# Nanobody design against a Lactuca cupin domain protein

The target was an (S)-ureidoglycine aminohydrolase cupin domain-containing protein from Lactuca, and the sequence used may be just one domain of it.

Target sequence: MASLIISPPLISSSKRTKPEFKTSHSSTHGGGMIISMQRPLEEIYSIRVEKNVSKERLSELGVSKWSTWKTGKCNVPWDWHVDQLVYIEEGEVRVVPEGSERHMSFVAGDLVRYPKWFEADLWFNGYYQERYSFRAYGDD

Starting nanobody (VHH, 113 residues): QVQLQESGGGLVQAGGSLRLSCAASGNTFSYFTMGWYRQAPGKEREFVAAITWSGRTSYADSVKGRFTISRDNAKNTVYLQMNSLKPEDTAVYYCASLQFNYWGQGTQVTVSS

Modelled complex:
């Protein structure tokens, strides 16, 4: 499927996903559940996520004064050379870590911290808007 | 603060080539993901290509196979090699730092038929 490349304004892009995914189908001893033995990507890549963040929390962080970033449907590669705290106001981002075939999905209401040195392909399937603040390591 | 300065634009015949450069001054981290955008008269600015600091790339479908983005991190410079140019590539080309939303002033590329 074609993807929109990040641009102000809208641009189409091609999707590319690296094959590299290891999937474990190990036996489980849980109560008959269909359980994936894969670690969450957030754990592997040290991505910190708070879901459905309260207005009080946003006020404490000062999110209303953060920079705004927005896009339409697109696919763009990204690397972080500084920690970035992101509050998603609208839409969804699918985050495919470099070298992985799995993705994380973050949606409106999520507060996400991307660590320095993280690399990923970002996929947006429609309109997306976030607030962001760059953080020195250890600032929060 | 970061300033982005494009160069290398000009007039070229269809089928020809140009190489654009974008020199960044200031903080070297301000252009981690760099991109090229273009805007033709009366049209919206559109994405052309992007490159991460580590060298991973993405291209608009309209330029794939003809344009190549590259960077020299030691020189804080991003390049756009444009081959097999078409009249439809005529536009002002802008260099951008996507992560910090910084833009250059633009360089004109005109492709004559």
């Amino acid at each position: 499927m074609a993807s929109l490349i990040i641009s102000p304004p809208l641009i189409s892009s091609s999707k590319r996903t690296k094959p590299e995914f290891k999937t474990s189908h190990s036996s489980t001893h849980g109560g008959g559940m269909i359980i994936s033995m894969q670690r969450p990507l957030e754990e592997i890549y040290s991505i910190r996520v708070e879901k459905n963040v309260s207005k009080e929390r946003l006020s404490e962080l000062g999110v209303s004064k953060w920079s705004t970033w927005k896009t339409g449907k697109c696919n763009v590669p990204w690397d972080w050379h500084v920690d970035q705290l992101v509050y998603i106001e609208e839409g969804e981002v699918r985050v495919v870590p470099e070298g992985s075939e799995r993705h994380m999905s973050f949606v409106a209401g999520d507060l996400v911290r991307y660590p320095k040195w993280f690399e990923a392909d970002l996929w947006f399937n429609g309109y997306y808007q976030e607030r962001y603040s760059f953080r020195a390591y250890g600032d929060d | 603060q970061v300033q982005l300065q494009e160069s290398g634009g000009g007039l070229v015949q269809a089928g020809g080539s140009l190489r654009l450069s974008c020199a960044a001054s200031g903080n070297t981290f301000s252009y981690f993901t760099m991109g090229w955008y273009r805007q033709a008269p009366g049209k919206e600015r559109e994405f052309v290509a992007a490159i991460t600091w580590s060298g991973r790339t993405s291209y608009a479908d309209s330029v794939k196979g003809r344009f190549t983005i590259s960077r020299d991190n030691a020189k804080n410079t991003v390049y756009l090699q444009m081959n097999s140019l078409k009249p439809e590539d005529t536009a002002v080309y802008y260099c951008a730092s996507l992560q910090f939303n910084y833009w250059g002033q633009g360089t004109q590329v005109t492709v004559s038929s």

The site centred on the target strand carrying P77, W78 and D79. Nearby lay the acidic residues E98, E119 and D121 and the rings of H81 and F134. Numbering is sequential along each chain, with no antibody scheme applied. All structures and binding effects described here were computed, and none was measured.

## CDR3 and the target's aromatic residues

When F to Y at position 100 was introduced into the starting design, predicted binding improved. In CDR3, F100 had packed against target F134. Tyrosine kept that contact and also packed against and hydrogen-bonded to target H81, although binder W53 lost its hold on that residue. A ring with a polar tip plausibly suited this mix of aromatic and polar neighbours. This candidate became the best design so far.

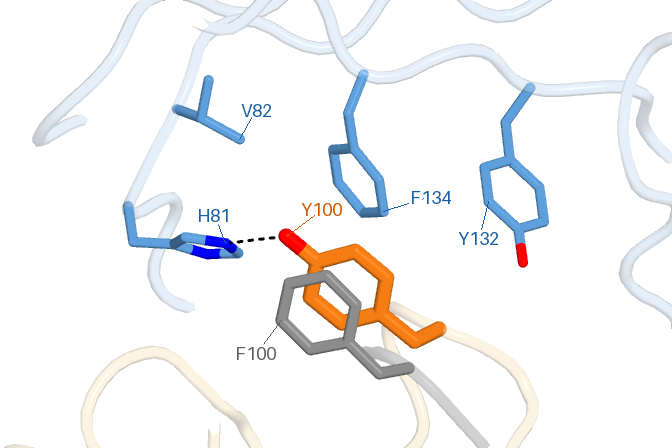
F to Y at position 100 near target H81 and F134, with the old side chain gray, the new one orange and target residues blue. Each close-up shows one of several predicted models, with close polar atoms joined by dashes; the text counts only contacts that most of the models share.

With L to F at position 98 and Y to K at position 100, the binder was predicted to hold the target less firmly. F98 kept leucine's backbone hydrogen bond to target W69 and its packing on V76 and W78, and added packing on W69. K100 still reached target F134 but left H81. The pose shifted, and binder W53 lost its backbone bond to target D79. Losing the tyrosine may have mattered, but the pair could not be separated, and both were dropped.

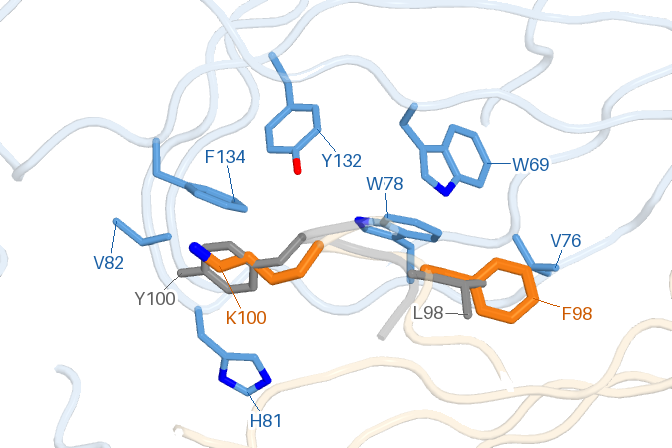
L to F at position 98 and Y to K at position 100, with target W69, V76, W78, H81 and F134.

## CDR1 and CDR2 along the central strand

The next candidate combined Y to P at position 31 with T to I at position 52, and the predicted result was a decline in binding. Neither residue at CDR1 position 31 touched the target consistently. In CDR2, I52 preserved threonine's packing on target P77, W78 and D79 and reached E119. However, binder S54 lost its backbone bond to D79, and R56 its bond to the W78 backbone. The bulkier isoleucine may have disturbed these neighbours, or proline may have reshaped CDR1. Neither was kept.

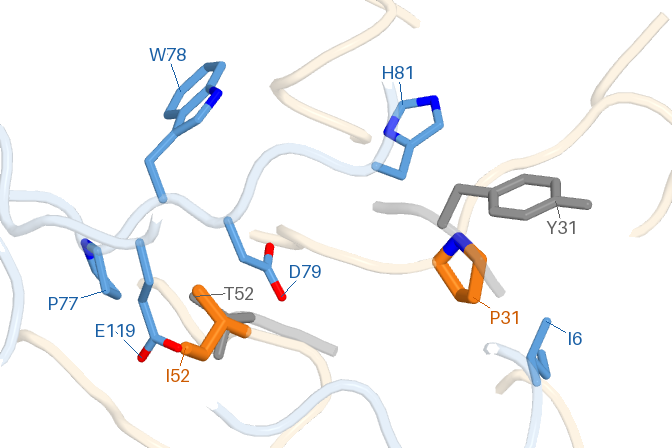
Y to P at position 31 and T to I at position 52, with target P77, W78, D79 and E119.

The variant with Y to I at position 31 was predicted to engage the target about as strongly as the best design so far. Neither side chain made a lasting contact, which probably explained the tolerance. The pose moved and binder Q99 gained a backbone bond to target Y132, without clear benefit. Y31 stayed.

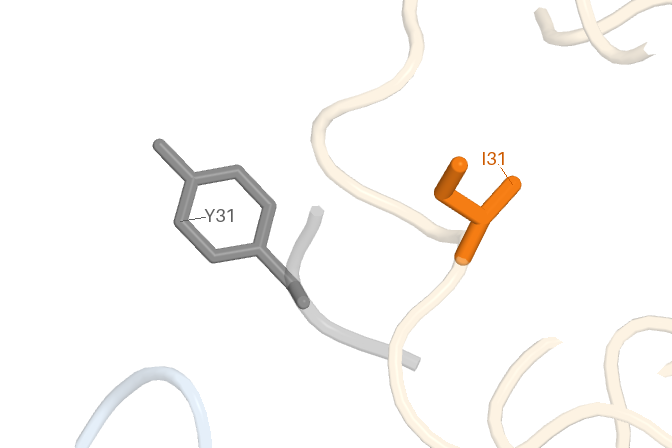
Y to I at position 31, with the old binder overlaid on the new pose and no target residue near enough to draw.

Carrying T to N at position 57, the binder was expected to bind much as before. Both small polar residues only grazed target P77 from CDR2, so little seemed to depend on the choice. Binder S58 came off P77 as the pose shifted. T57 was retained.

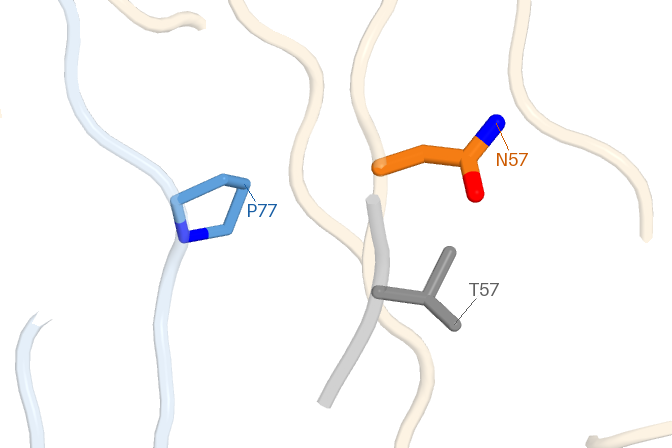
T to N at position 57, beside target P77.

When T to I at position 33 and S to G at position 58 were introduced, predicted binding improved. In CDR1, threonine's hydrogen bonds to target D79 gave way to isoleucine packing on W78. In CDR2, serine had bonded to the target N75 backbone and packed on P77, which glycine merely brushed. The pose shifted, costing binder F32 its contact with H81 and Q99 its bond to the D79 backbone. Hydrophobic contact with the tryptophan, or extra room at position 58, may have outweighed these losses. Both substitutions were carried forward, with the credit undivided.

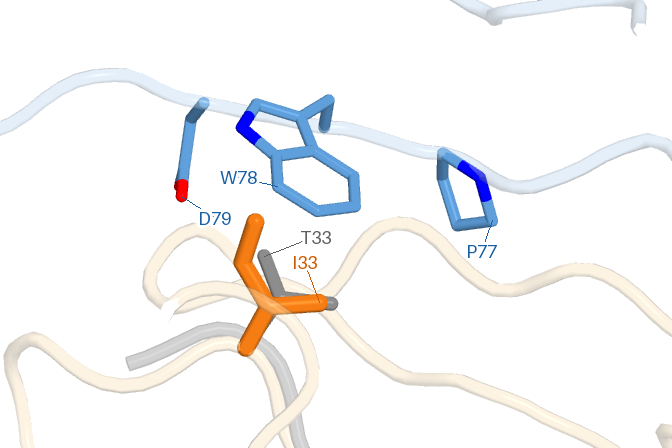
T to I at position 33 near target P77, W78 and D79, with the old binder overlaid on the new pose.

## The acidic patch and the CDR3 contacts

With R to L at position 56, the modelled binder held the target less firmly. This CDR2 arginine had formed salt bridges with target E119 and D121, bonded to the backbone of W78 and A120, and packed on P77 and E98. Leucine, in a shifted pose, only packed on E98 and E119. The patch apparently needed the charge and hydrogen-bond donors that leucine lacks, and R56 stayed.

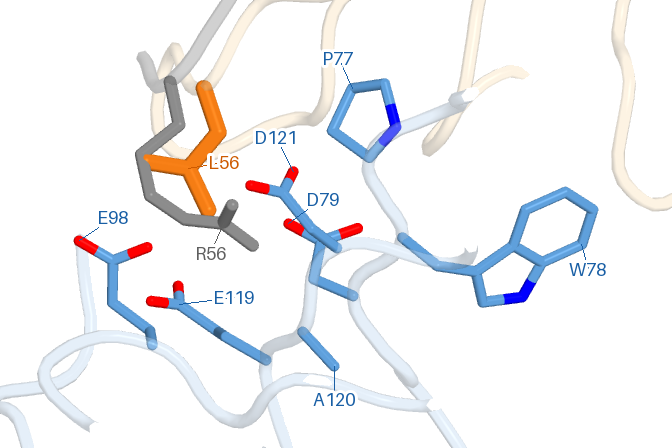
R to L at position 56, among target W78, E98, E119, A120 and D121.

Another candidate restored the original residue with Y to F at position 100, and predicted binding fell. In this background both rings packed only on target F134, so their direct contacts did not explain the drop. The pose moved, and binder S54 lost its hydrogen bond to target E119. Tyrosine, now favored in both directions of the swap, was retained.

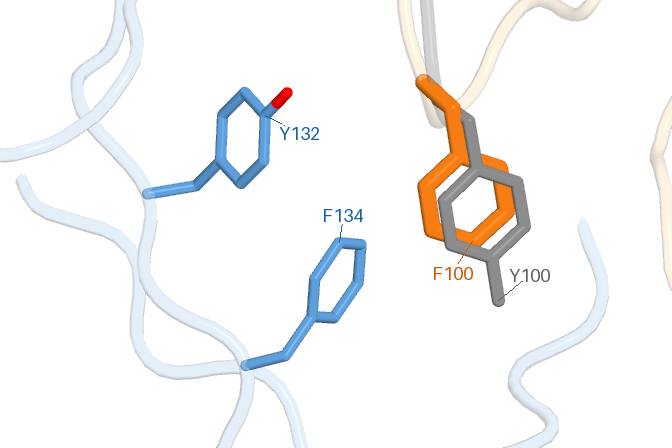
Y to F at position 100 near target Y132 and F134, with the old binder overlaid on the new pose.

The variant with S to F at position 54 and L to D at position 98 was predicted to engage the target far less strongly. In CDR2, S54 had bonded to target E119 and, through its backbone, to D79. In the altered pose, F54 did neither and rested on K18. D98 hydrogen-bonded to target W69 but gave up leucine's packing on V76 and W78. A nonpolar ring at an acidic patch and a charge at a hydrophobic one were both plausible mismatches. The pair was discarded.

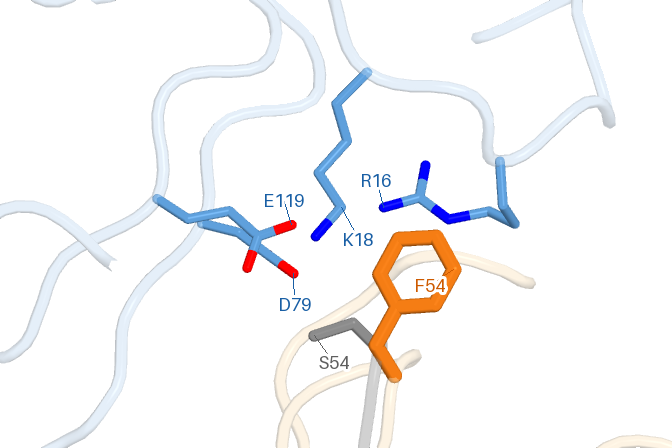
S to F at position 54, with target K18, D79 and E119.

Given R to V at position 56 and L to F at position 98, the binder was expected to bind less readily. V56 packed on target P77 but made none of arginine's salt bridges or hydrogen bonds. F98 still packed on V76 and W78, without the backbone bond to W69. The pose shifted, and binder Q99 regained its bond to the D79 backbone. The earlier leucine result made the missing arginine a likely contributor. Neither substitution was kept.

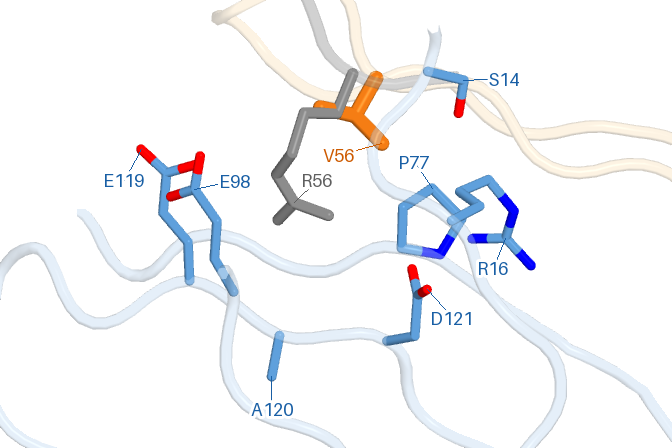
R to V at position 56, near target P77, E98, E119 and D121.

When W to S at position 53 and S to R at position 54 entered CDR2, predicted binding improved. Both positions kept their backbone bonds to target D79. S53 gave up tryptophan's packing on H81 and added a side-chain bond to D79. R54 replaced serine's hydrogen bond to E119 with packing and a salt bridge. Binder N101 also gained a bond to the target T68 backbone. A small donor next to a positive charge seemed to suit the acidic surface, and the pair was carried forward.

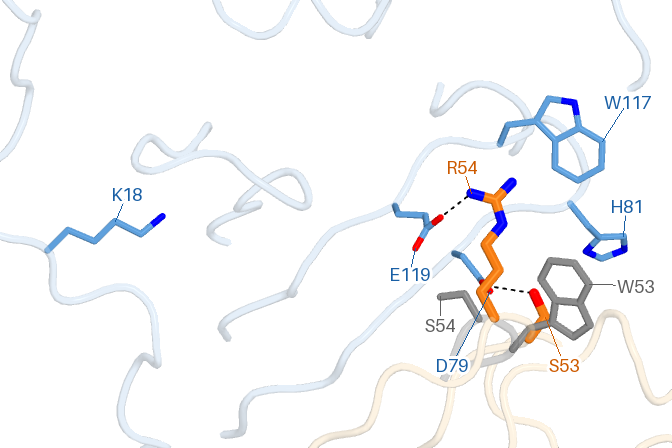
W to S at position 53 and S to R at position 54, with target D79, H81 and E119.

With Q to N at position 99, the modelled binder held the target about as firmly. The shorter CDR3 residue still packed on target W78 but lost F134 and the backbone bond to Y132. As the pose shifted, binder N101 let go of T68, while T52 gained a hydrogen bond to D79 that may have compensated. Q99 stayed.

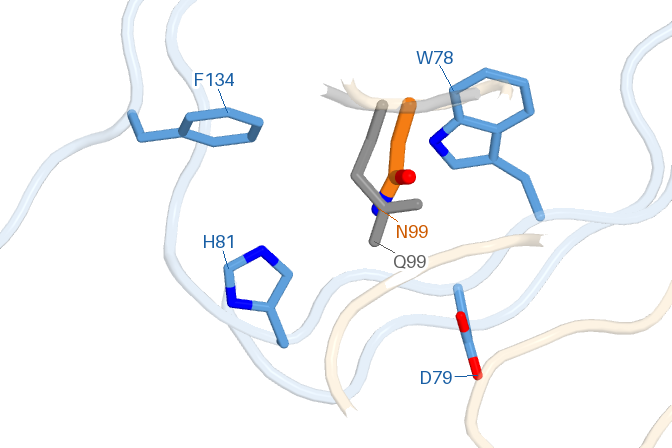
Q to N at position 99, near target W78 and F134.

A further candidate paired S to R at position 53 with R to W at position 56, and the predicted result was a steep decline. R53 kept the backbone bond to target D79, formed salt bridges with D79 and E119, and packed on W117. W56 lay against P77, E98, A120 and D121, but arginine's backbone-directed bonds and its salt bridges to E98, E119 and D121 were gone. The pose moved, and binder R54 lost its backbone bond to D79. An arginine elsewhere in the loop apparently could not stand in for R56, and both substitutions were dropped.

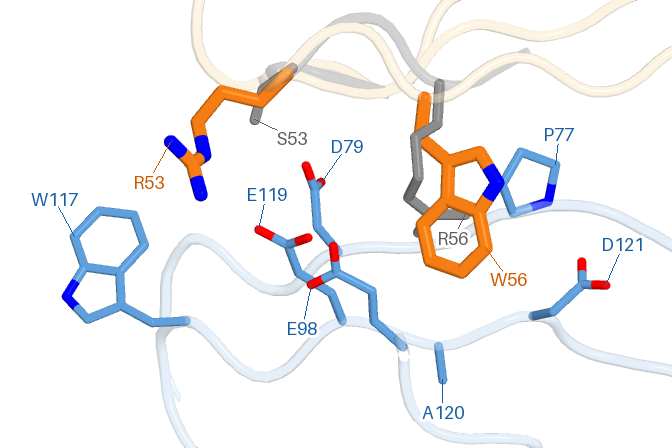
S to R at position 53 and R to W at position 56, among target D79, E98, W117, E119 and D121.

The variant with R to S at position 54 and G to S at position 58 was predicted to engage the target far less strongly. S54 hydrogen-bonded to target E119, without the salt bridge, the packing or the backbone bond to D79. In the shifted pose, S58 recovered its contacts with N75 and P77, and binder L98 packed on V76. The result supported keeping R54 and G58, though it did not show which mattered more.

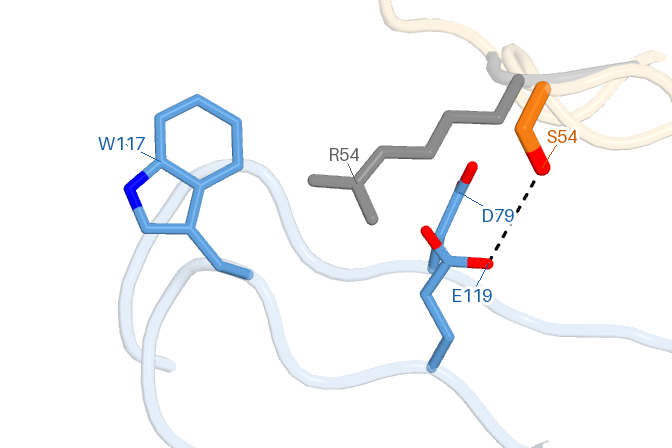
R to S at position 54, with target D79, W117 and E119.

Carrying R to Y at position 56 and Q to F at position 99, the binder was expected to bind less readily. Y56 packed on and hydrogen-bonded to target E98 but lost the rest of arginine's network. F99 spread across target W78, W80, H81, V82 and F134, giving up the backbone bond to Y132. The pose shifted, and binder Y31 gained a backbone bond to H81. The wider packing seemingly did not make up for the lost charge, and neither substitution was kept.

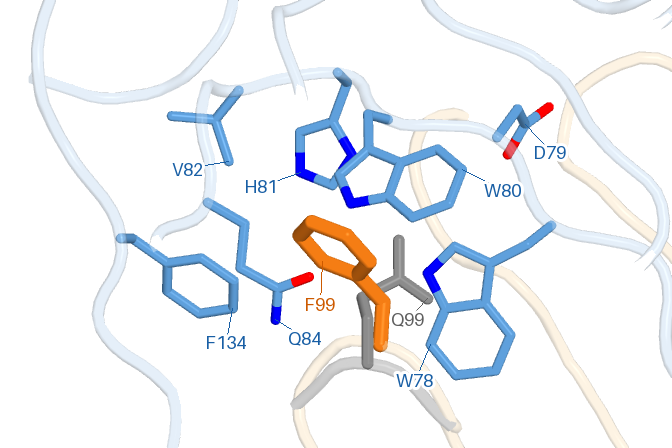
Q to F at position 99 near target W78, W80, H81, V82 and F134, with the old binder overlaid on the new pose.

## The resulting complex

The best design overall carried T to I at position 33, W to S at position 53, S to R at position 54, S to G at position 58 and F to Y at position 100. It was predicted to bind far better than the starting nanobody, and its interface was modelled with confidence.

Final sequence: QVQLQESGGGLVQAGGSLRLSCAASGNTFSYFIMGWYRQAPGKEREFVAAITSRGRTGYADSVKGRFTISRDNAKNTVYLQMNSLKPEDTAVYYCASLQYNYWGQGTQVTVSS

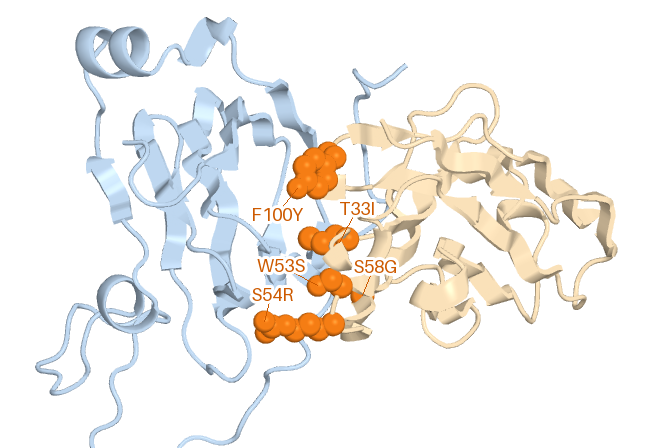
The whole final complex, with the target pale blue, the binder pale orange and side chains that differ from the start as orange spheres.

## What the target wants from a binder

The predictions favored a positively charged, hydrogen-bonding CDR2. Binder R56 bridged target E98, E119 and D121 and bonded to the backbone of W78 and A120, and every candidate that replaced it fared worse. Binder S53 and R54, favored as a pair, held target D79 and E119.

Around target W78, the predictions favored aliphatic packing from binder I33 and L98, with the small T52 and G58 beside P77. At position 100 they preferred tyrosine to phenylalanine, facing target H81 and F134. Positions 31, 57 and 99 each tolerated a substitution. Framework Y37, R45, E46 and W103 met the target's N-terminal stretch, and F47 met C74 and V76, but none was varied.

The clearest thing to avoid was an uncharged residue at position 56, however much packing it offered. Phenylalanine at 54, aspartate at 98 and a return to serine at 54 and 58 were also suspect, although they appeared only in paired substitutions.